How can a binder cover exposed hydrophobic side chains while also satisfying the polar and charged groups around them? That is the problem at this site on a cupin domain-containing protein from Gammaproteobacteria, where phenylalanine rings lie near amides and acidic loop residues. The binder is a nanobody (VHH). All structures and binding effects described here come from calculation, not experiment.

Target sequence: MLVLKEEVKNTELAAFGSVANLGANVLEGDPQASGAVLVGEDGEPQQLGVFACTQGVFQVDHTFAEHATLVKGKVTLTDMNTGDSKTFGPGDAWYIAKGENLKWNIQSDEMVKHYLAIF

Starting nanobody: EVQLVESGGRLVRTGGSLRLSCAASGFTVSNFVTGWFRQAPGKEREVVAAISAGKGKTTHASFVKGRFTISRDNAKNTVYLQMNSLKPEDTAVYYCAASVPILNVYDEGNYYWGQGTQVTVSS

Predicted complex (target, then binder):
Amino acid sequence: MLVLKEEVKNTELAAFGSVANLGANVLEGDPQASGAVLVGEDGEPQQLGVFACTQGVFQVDHTFAEHATLVKGKVTLTDMNTGDSKTFGPGDAWYIAKGENLKWNIQSDEMVKHYLAIF
Amino acid sequence: EVQLVESGGRLVRTGGSLRLSCAASGFTVSNFVTGWFRQAPGKEREVVAAISAGKGKTTHASFVKGRFTISRDNAKNTVYLQMNSLKPEDTAVYYCAASVPILNVYDEGNYYWGQGTQVTVSS
């Protein structure tokens, strides 16, 4: 059993550089990604981890499904096909289905989430 | 931008040794999963060895076990493949590749690839 609130507090994050290194299309700023995998490190079909990203705007074609809880920051997600938009703060959560095309607007200096990805 | 540049491939005799280098730029190599792959003419590309992000756990394909060793020099931002006891069947183009650990690291589609370096082992 993992206590995710404690894992976010205690986990050192590795720097990944620009979100473009994760396949994102950067639209504004130079958002820098970091993170750590807690479960699923051997290429299992599911992965649980911590992700952080600095301020900026980018677009992602999501190739896997994700449930995430935002623990720090302010993020607006916009569905690029429908125009629907939602702003999230600490404690809020989302589910992103595989195949969604979303714009990410990180409006705070950084965001931090814990997530469960399904590949 | 993520870039990987392989070097060190050349012609060597059976039983010889060779060290391949992969210079990384645009990212910190210890924060990515990195590995060596090879492709012989008419064959599918296959993993040779990998080194994990962070503490650098290594894995090696069974066909190179005991002969090849992957390593990483974080100060030089470089990954190496030490190749000993070379055989003619090791003849291939060798590729360095890297992916972030928060993606599925067994999906080669998530990797950034170098251009490759030719290794040729003569009888």

Numbering is sequential along each chain and follows no antibody scheme. At the start, the binder's CDR3 loop lies against target F16, L22, F51, F64 and F119, while CDR1 meets target A14, A15 and F16. Each candidate carries mutations in the binder and is compared with the baseline, the best design up to that point.

Q: What happens with V to A at position 100 and V to P at position 105, both in CDR3?

A: Predicted affinity increases. V100 rests against target F16 and L22, whereas A100 only grazes L22. V105 has no stable partner, but P105 meets target F119. Binder K57 also gains a salt bridge to target D42 and binder Y106 a hydrogen bond to the target G43 backbone, while binder I102 leaves L22. Proline may stiffen the loop while offering a nonpolar face to F119, although neither mutation is tested alone. Both enter the baseline.

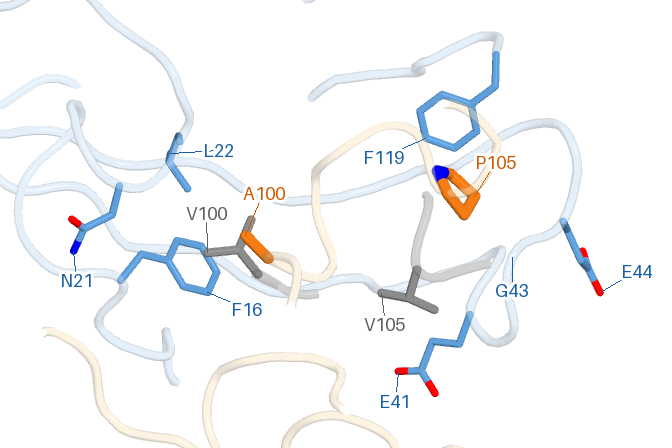
V to A at position 100 and V to P at position 105, with old side chains gray, new ones orange, and target residues including F16, L22 and F119 blue. Here and below, any dashes link polar atoms that lie close in one sampled model; the description keeps to bonds found in a majority of the models.

Q: How does P to I at position 101 fare together with D to S at position 107, both in CDR3?

A: The pair is strongly disfavored by the calculation. In the baseline, P101 sits against target F16 and its backbone hydrogen-bonds to target Q47, while D107 just brushes target T63. The candidate has no reliably modelled placement, so its contacts cannot be read. Neither mutation is kept.

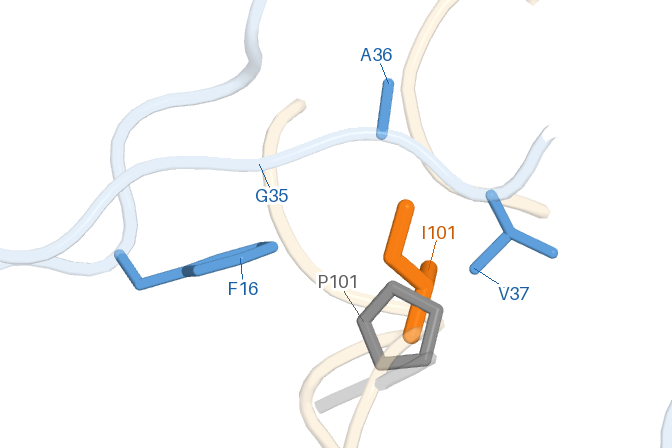
P to I at position 101, near target F16, A36 and V37.

Q: What does P to I at position 101 do alone?

A: The predicted effect is strongly negative. Again no trustworthy arrangement replaces the one in which proline meets target F16 and Q47, so this mutation is damaging even with binder D107 intact. Isoleucine is also nonpolar, which suggests that proline's shape or backbone restraint matters. The baseline stands.

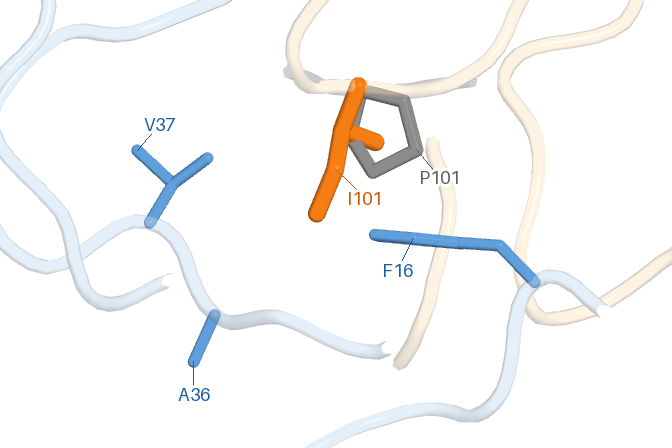
P to I at position 101, beside target F16, A36 and V37.

Q: What about P to F at position 101?

A: This candidate is predicted to bind far worse and is dropped. An aromatic ring could in principle stack on target F16, which proline contacts, but no dependable complex emerges. Extra bulk or an altered loop shape may be responsible.

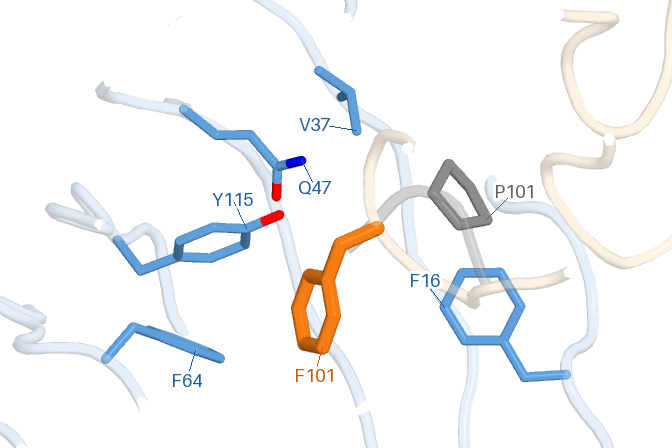
P to F at position 101, among target F16, V37, Q47, F64 and Y115.

Q: What follows from K to R at position 57 in CDR2, with D to Y at position 107?

A: Predicted affinity is essentially unchanged. K57 lies against target D42 and forms a salt bridge with it, whereas R57 pairs with target E41. Y107 makes fuller contact with target T63 than aspartate does. Trading one acidic partner for its neighbor plausibly changes little, and the added packing brings no evident net benefit. Neither mutation is adopted.

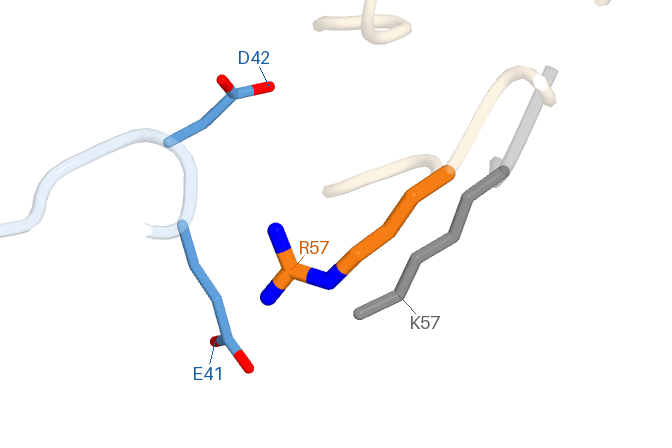
K to R at position 57, with target E41 and D42.

Q: How does F to W at position 32, in CDR1, compare?

A: The predicted effect is about neutral. F32 touches target F16, while the larger W32 leans on target N21 instead, and binder Y112 loses its hydrogen bond to the target A20 backbone. The position seems to accommodate either aromatic ring. The baseline keeps F32.

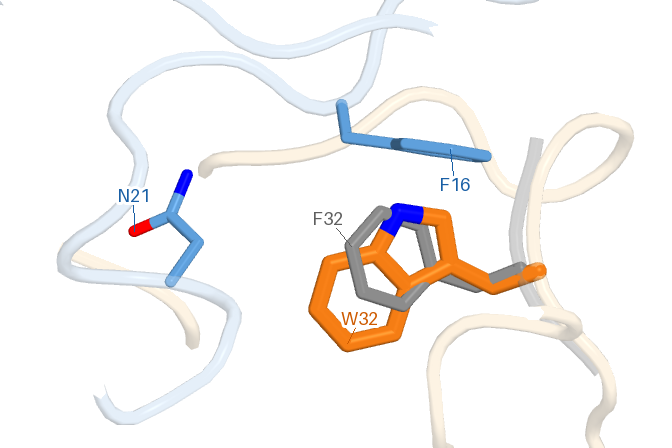
F to W at position 32, with target F16 and N21.

Q: What is the effect of P to M at position 101 plus P to T at position 105?

A: Predicted affinity decreases sharply. The baseline prolines contact target F16 and F119 respectively, but the candidate cannot be positioned with confidence. Removing both rings may loosen CDR3, though their separate contributions are unresolved. Both prolines stay.

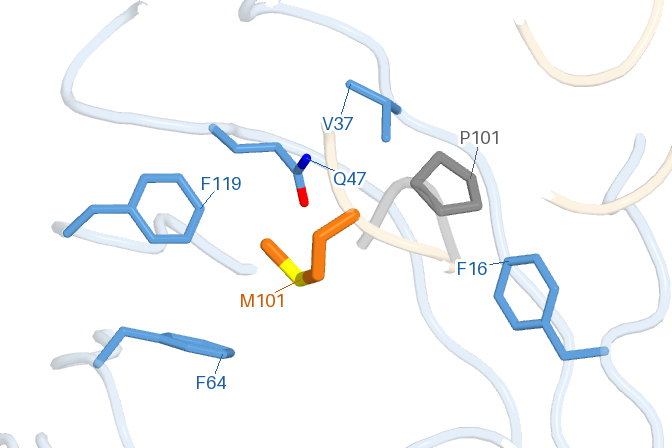
P to M at position 101, with target residues including F16, V37 and Q47.

Q: How do F to Q at position 27 in CDR1 and Y to Q at position 112 in CDR3 fare?

A: They are heavily disfavored by the calculation. Y112 lies on target N21 and hydrogen-bonds to the backbone of A20 and N21, while Q112 holds no lasting contact. F27 has no regular target partner, and Q27 only skims target A15, F16, G17 and N21. Binder V2 leaves N21, although the binder E1 backbone gains a hydrogen bond to it and binder P101 reaches target V37. Either lost ring might support the nanobody's own structure, so the cause remains open. Both mutations are discarded.

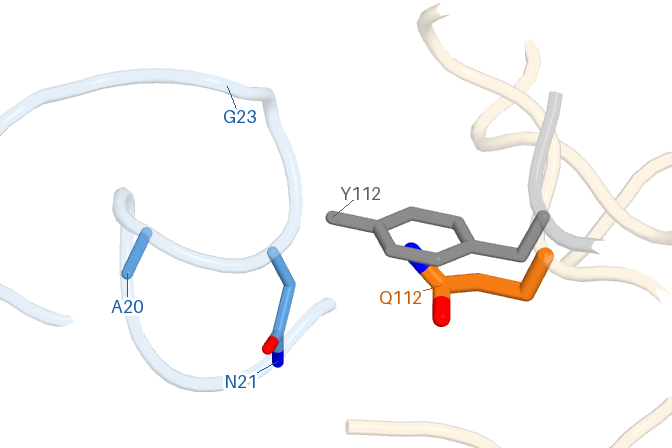
Y to Q at position 112, near target A20, N21 and G23.

Q: What happens with P to E at position 101?

A: Binding is predicted to be much worse, and P101 remains. Proline's contacts with target F16 and Q47 give way to an uncertain placement. Besides freeing the backbone, glutamate would bring charge beside a hydrophobic ring, which is probably costly.

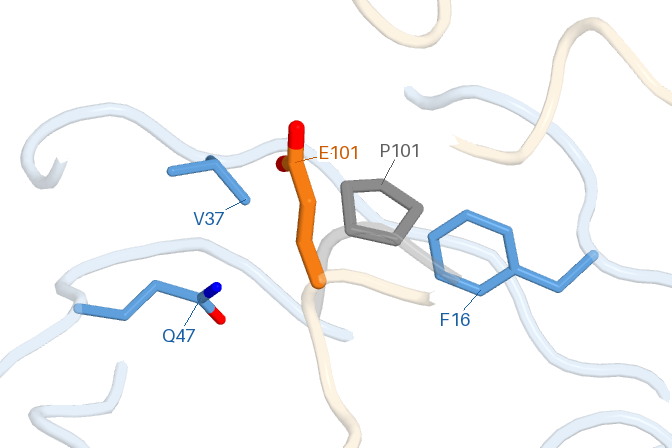
P to E at position 101, with target F16, V37 and Q47.

Q: What does S to V at position 99, in CDR3, do?

A: The predicted effect is positive, and V99 joins the baseline. Neither serine nor valine makes a consistent target contact, so the interface does not explain the gain. One possibility is that the branched valine steadies the base of the loop.

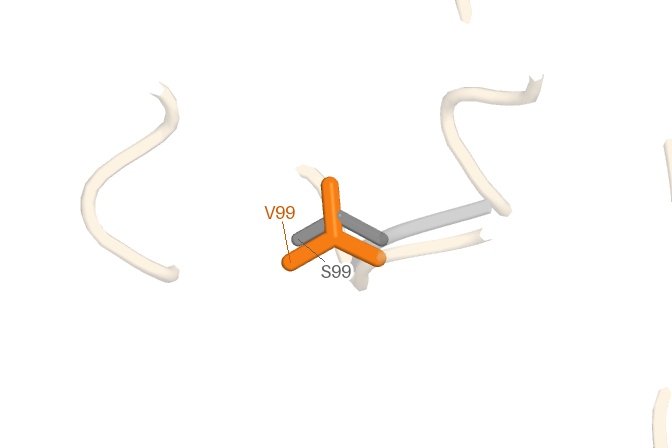
S to V at position 99, with no target residue close enough to draw.

Q: What results from K to H at position 57 with P to S at position 101?

A: Predicted affinity decreases greatly. K57's salt bridge to target D42 is replaced by a glancing contact between H57 and target E41. S101 keeps the backbone hydrogen bond to target Q47 but no longer covers F16. The nanobody shifts, with its T28 gaining contacts to target A14 and A15 and its N31 a hydrogen bond to A14. Binder N104 leaves target F119, and binder Y106 loses its hydrogen bond to G43. The result fits a need for proline, though the lost charge pair may contribute. The baseline is unchanged.

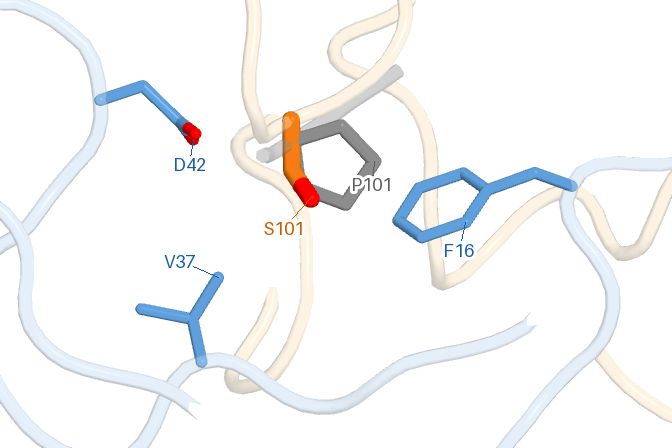
P to S at position 101, with target F16, V37 and D42.

Q: How does K to D at position 55 in CDR2 fare with N to Y at position 104 in CDR3?

A: This candidate is predicted to bind worse and is set aside. Neither residue at 55 steadily engages the target. N104 contacts target F119, whereas Y104 lies against target D42 in a shifted complex. Binder P105 gains contact with target G43 and binder Y112 a hydrogen bond to N21. However, the binder loses the K57 salt bridge to D42, the Y106 hydrogen bond to G43 and the V2 contact with N21. Tyrosine's bulk may displace the loop, or added negative charge may suit this acidic region poorly.

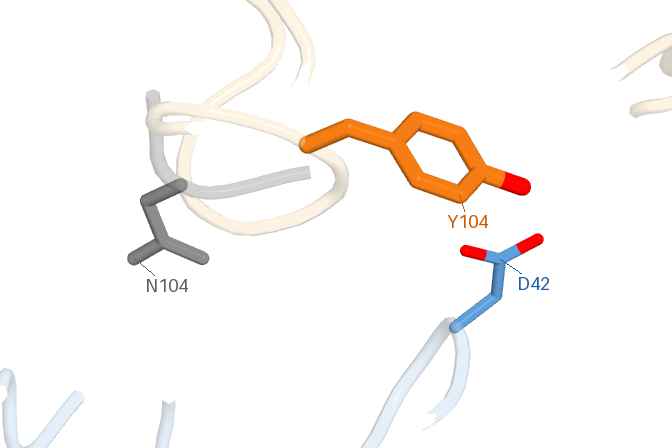
N to Y at position 104 near target D42, with the old binder laid onto the new pose.

Q: What is the effect of Y to I at position 112?

A: It is favored by the calculation, and I112 is carried forward. Tyrosine rests on target N21 and hydrogen-bonds to the A20 backbone, while isoleucine scarcely reaches N21. Binder V2 also leaves N21, but binder N31 and A100 gain contact with target F16, and K57 switches its salt bridge from target D42 to E41. The smaller nonpolar side chain may let the nanobody settle more closely around F16.

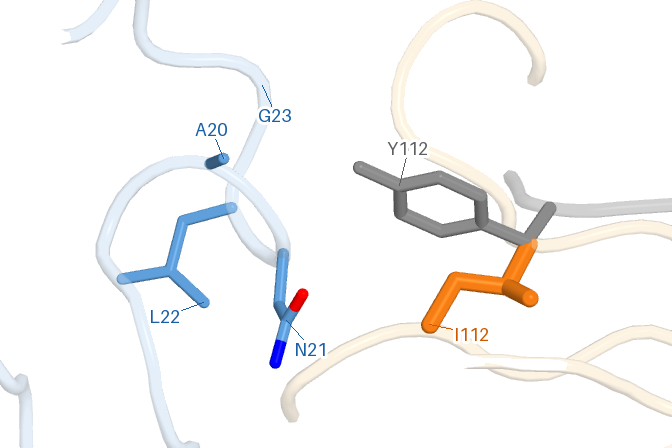
Y to I at position 112, beside target A20, N21, L22 and G23.

Q: What follows from A to D at position 100?

A: The predicted effect is large and negative, so alanine stays. A100 sits against target F16, while the aspartate candidate has no credible bound model. A carboxylate here would probably have to shed water with little to compensate.

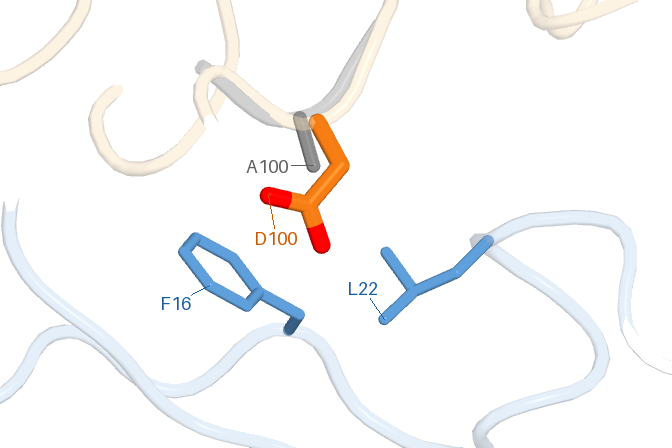
A to D at position 100 near target F16 and L22, with the variant laid onto the earlier design's pose.

Q: How does P to L at position 101 compare?

A: It is predicted to bind far worse and is not kept. L101 preserves both the contact with target F16 and the backbone hydrogen bond to Q47, and adds target V37. Yet binder I102 loses target Y115, and binder D107 loses its hydrogen bond to target T63. These losses suggest that proline helps position the rest of CDR3.

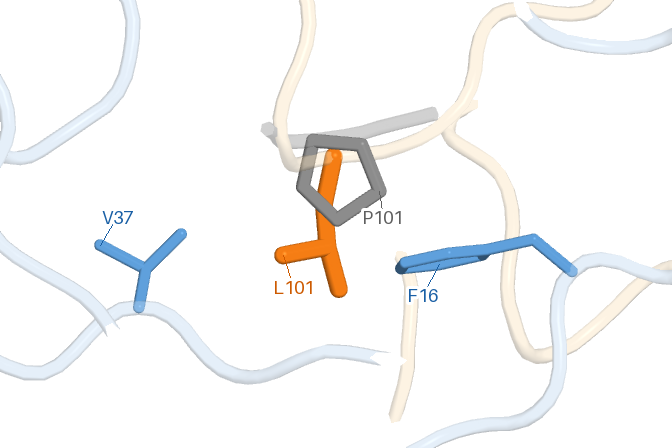
P to L at position 101, with target F16 and V37.

The best design combines S to V at position 99, V to A at position 100, V to P at position 105 and Y to I at position 112. It is predicted to bind far better than the start, and its interface is modelled with confidence.

Final nanobody: EVQLVESGGRLVRTGGSLRLSCAASGFTVSNFVTGWFRQAPGKEREVVAAISAGKGKTTHASFVKGRFTISRDNAKNTVYLQMNSLKPEDTAVYYCAAVAPILNPYDEGNYIWGQGTQVTVSS

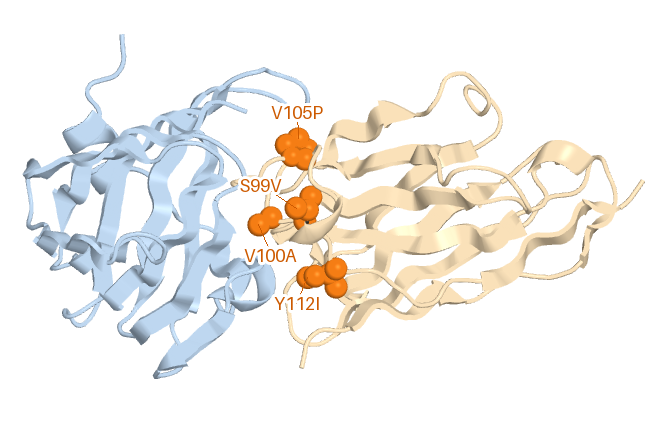
The whole final complex, with the target pale blue, the binder pale orange and the side chains that differ from the start as orange spheres.

The predictions favor a binder that surrounds target F16, here with N31, F32, A100, P101 and I102. Proline at 101 is the clearest preference, and position 32 accepts phenylalanine or tryptophan. Binder I102 also reaches target F51 and Y115, L103 covers target L22, and N104 meets target F64 and F119. Small A100 and rigid P105, which also lies on F119, are favored as a pair. Branched nonpolar residues are preferred at 99 and 112 despite little direct contact. At the polar edge, a positive side chain at binder position 57 pairs with target E41 or D42, and binder D107 hydrogen-bonds to target T63, though that bond appears dispensable.

The calculations argue against replacing P101, even with another hydrophobic residue, and against placing acidic side chains beside target F16. They also disfavor glutamines at 27 and 112 together, and aspartate at 55 combined with tyrosine at 104.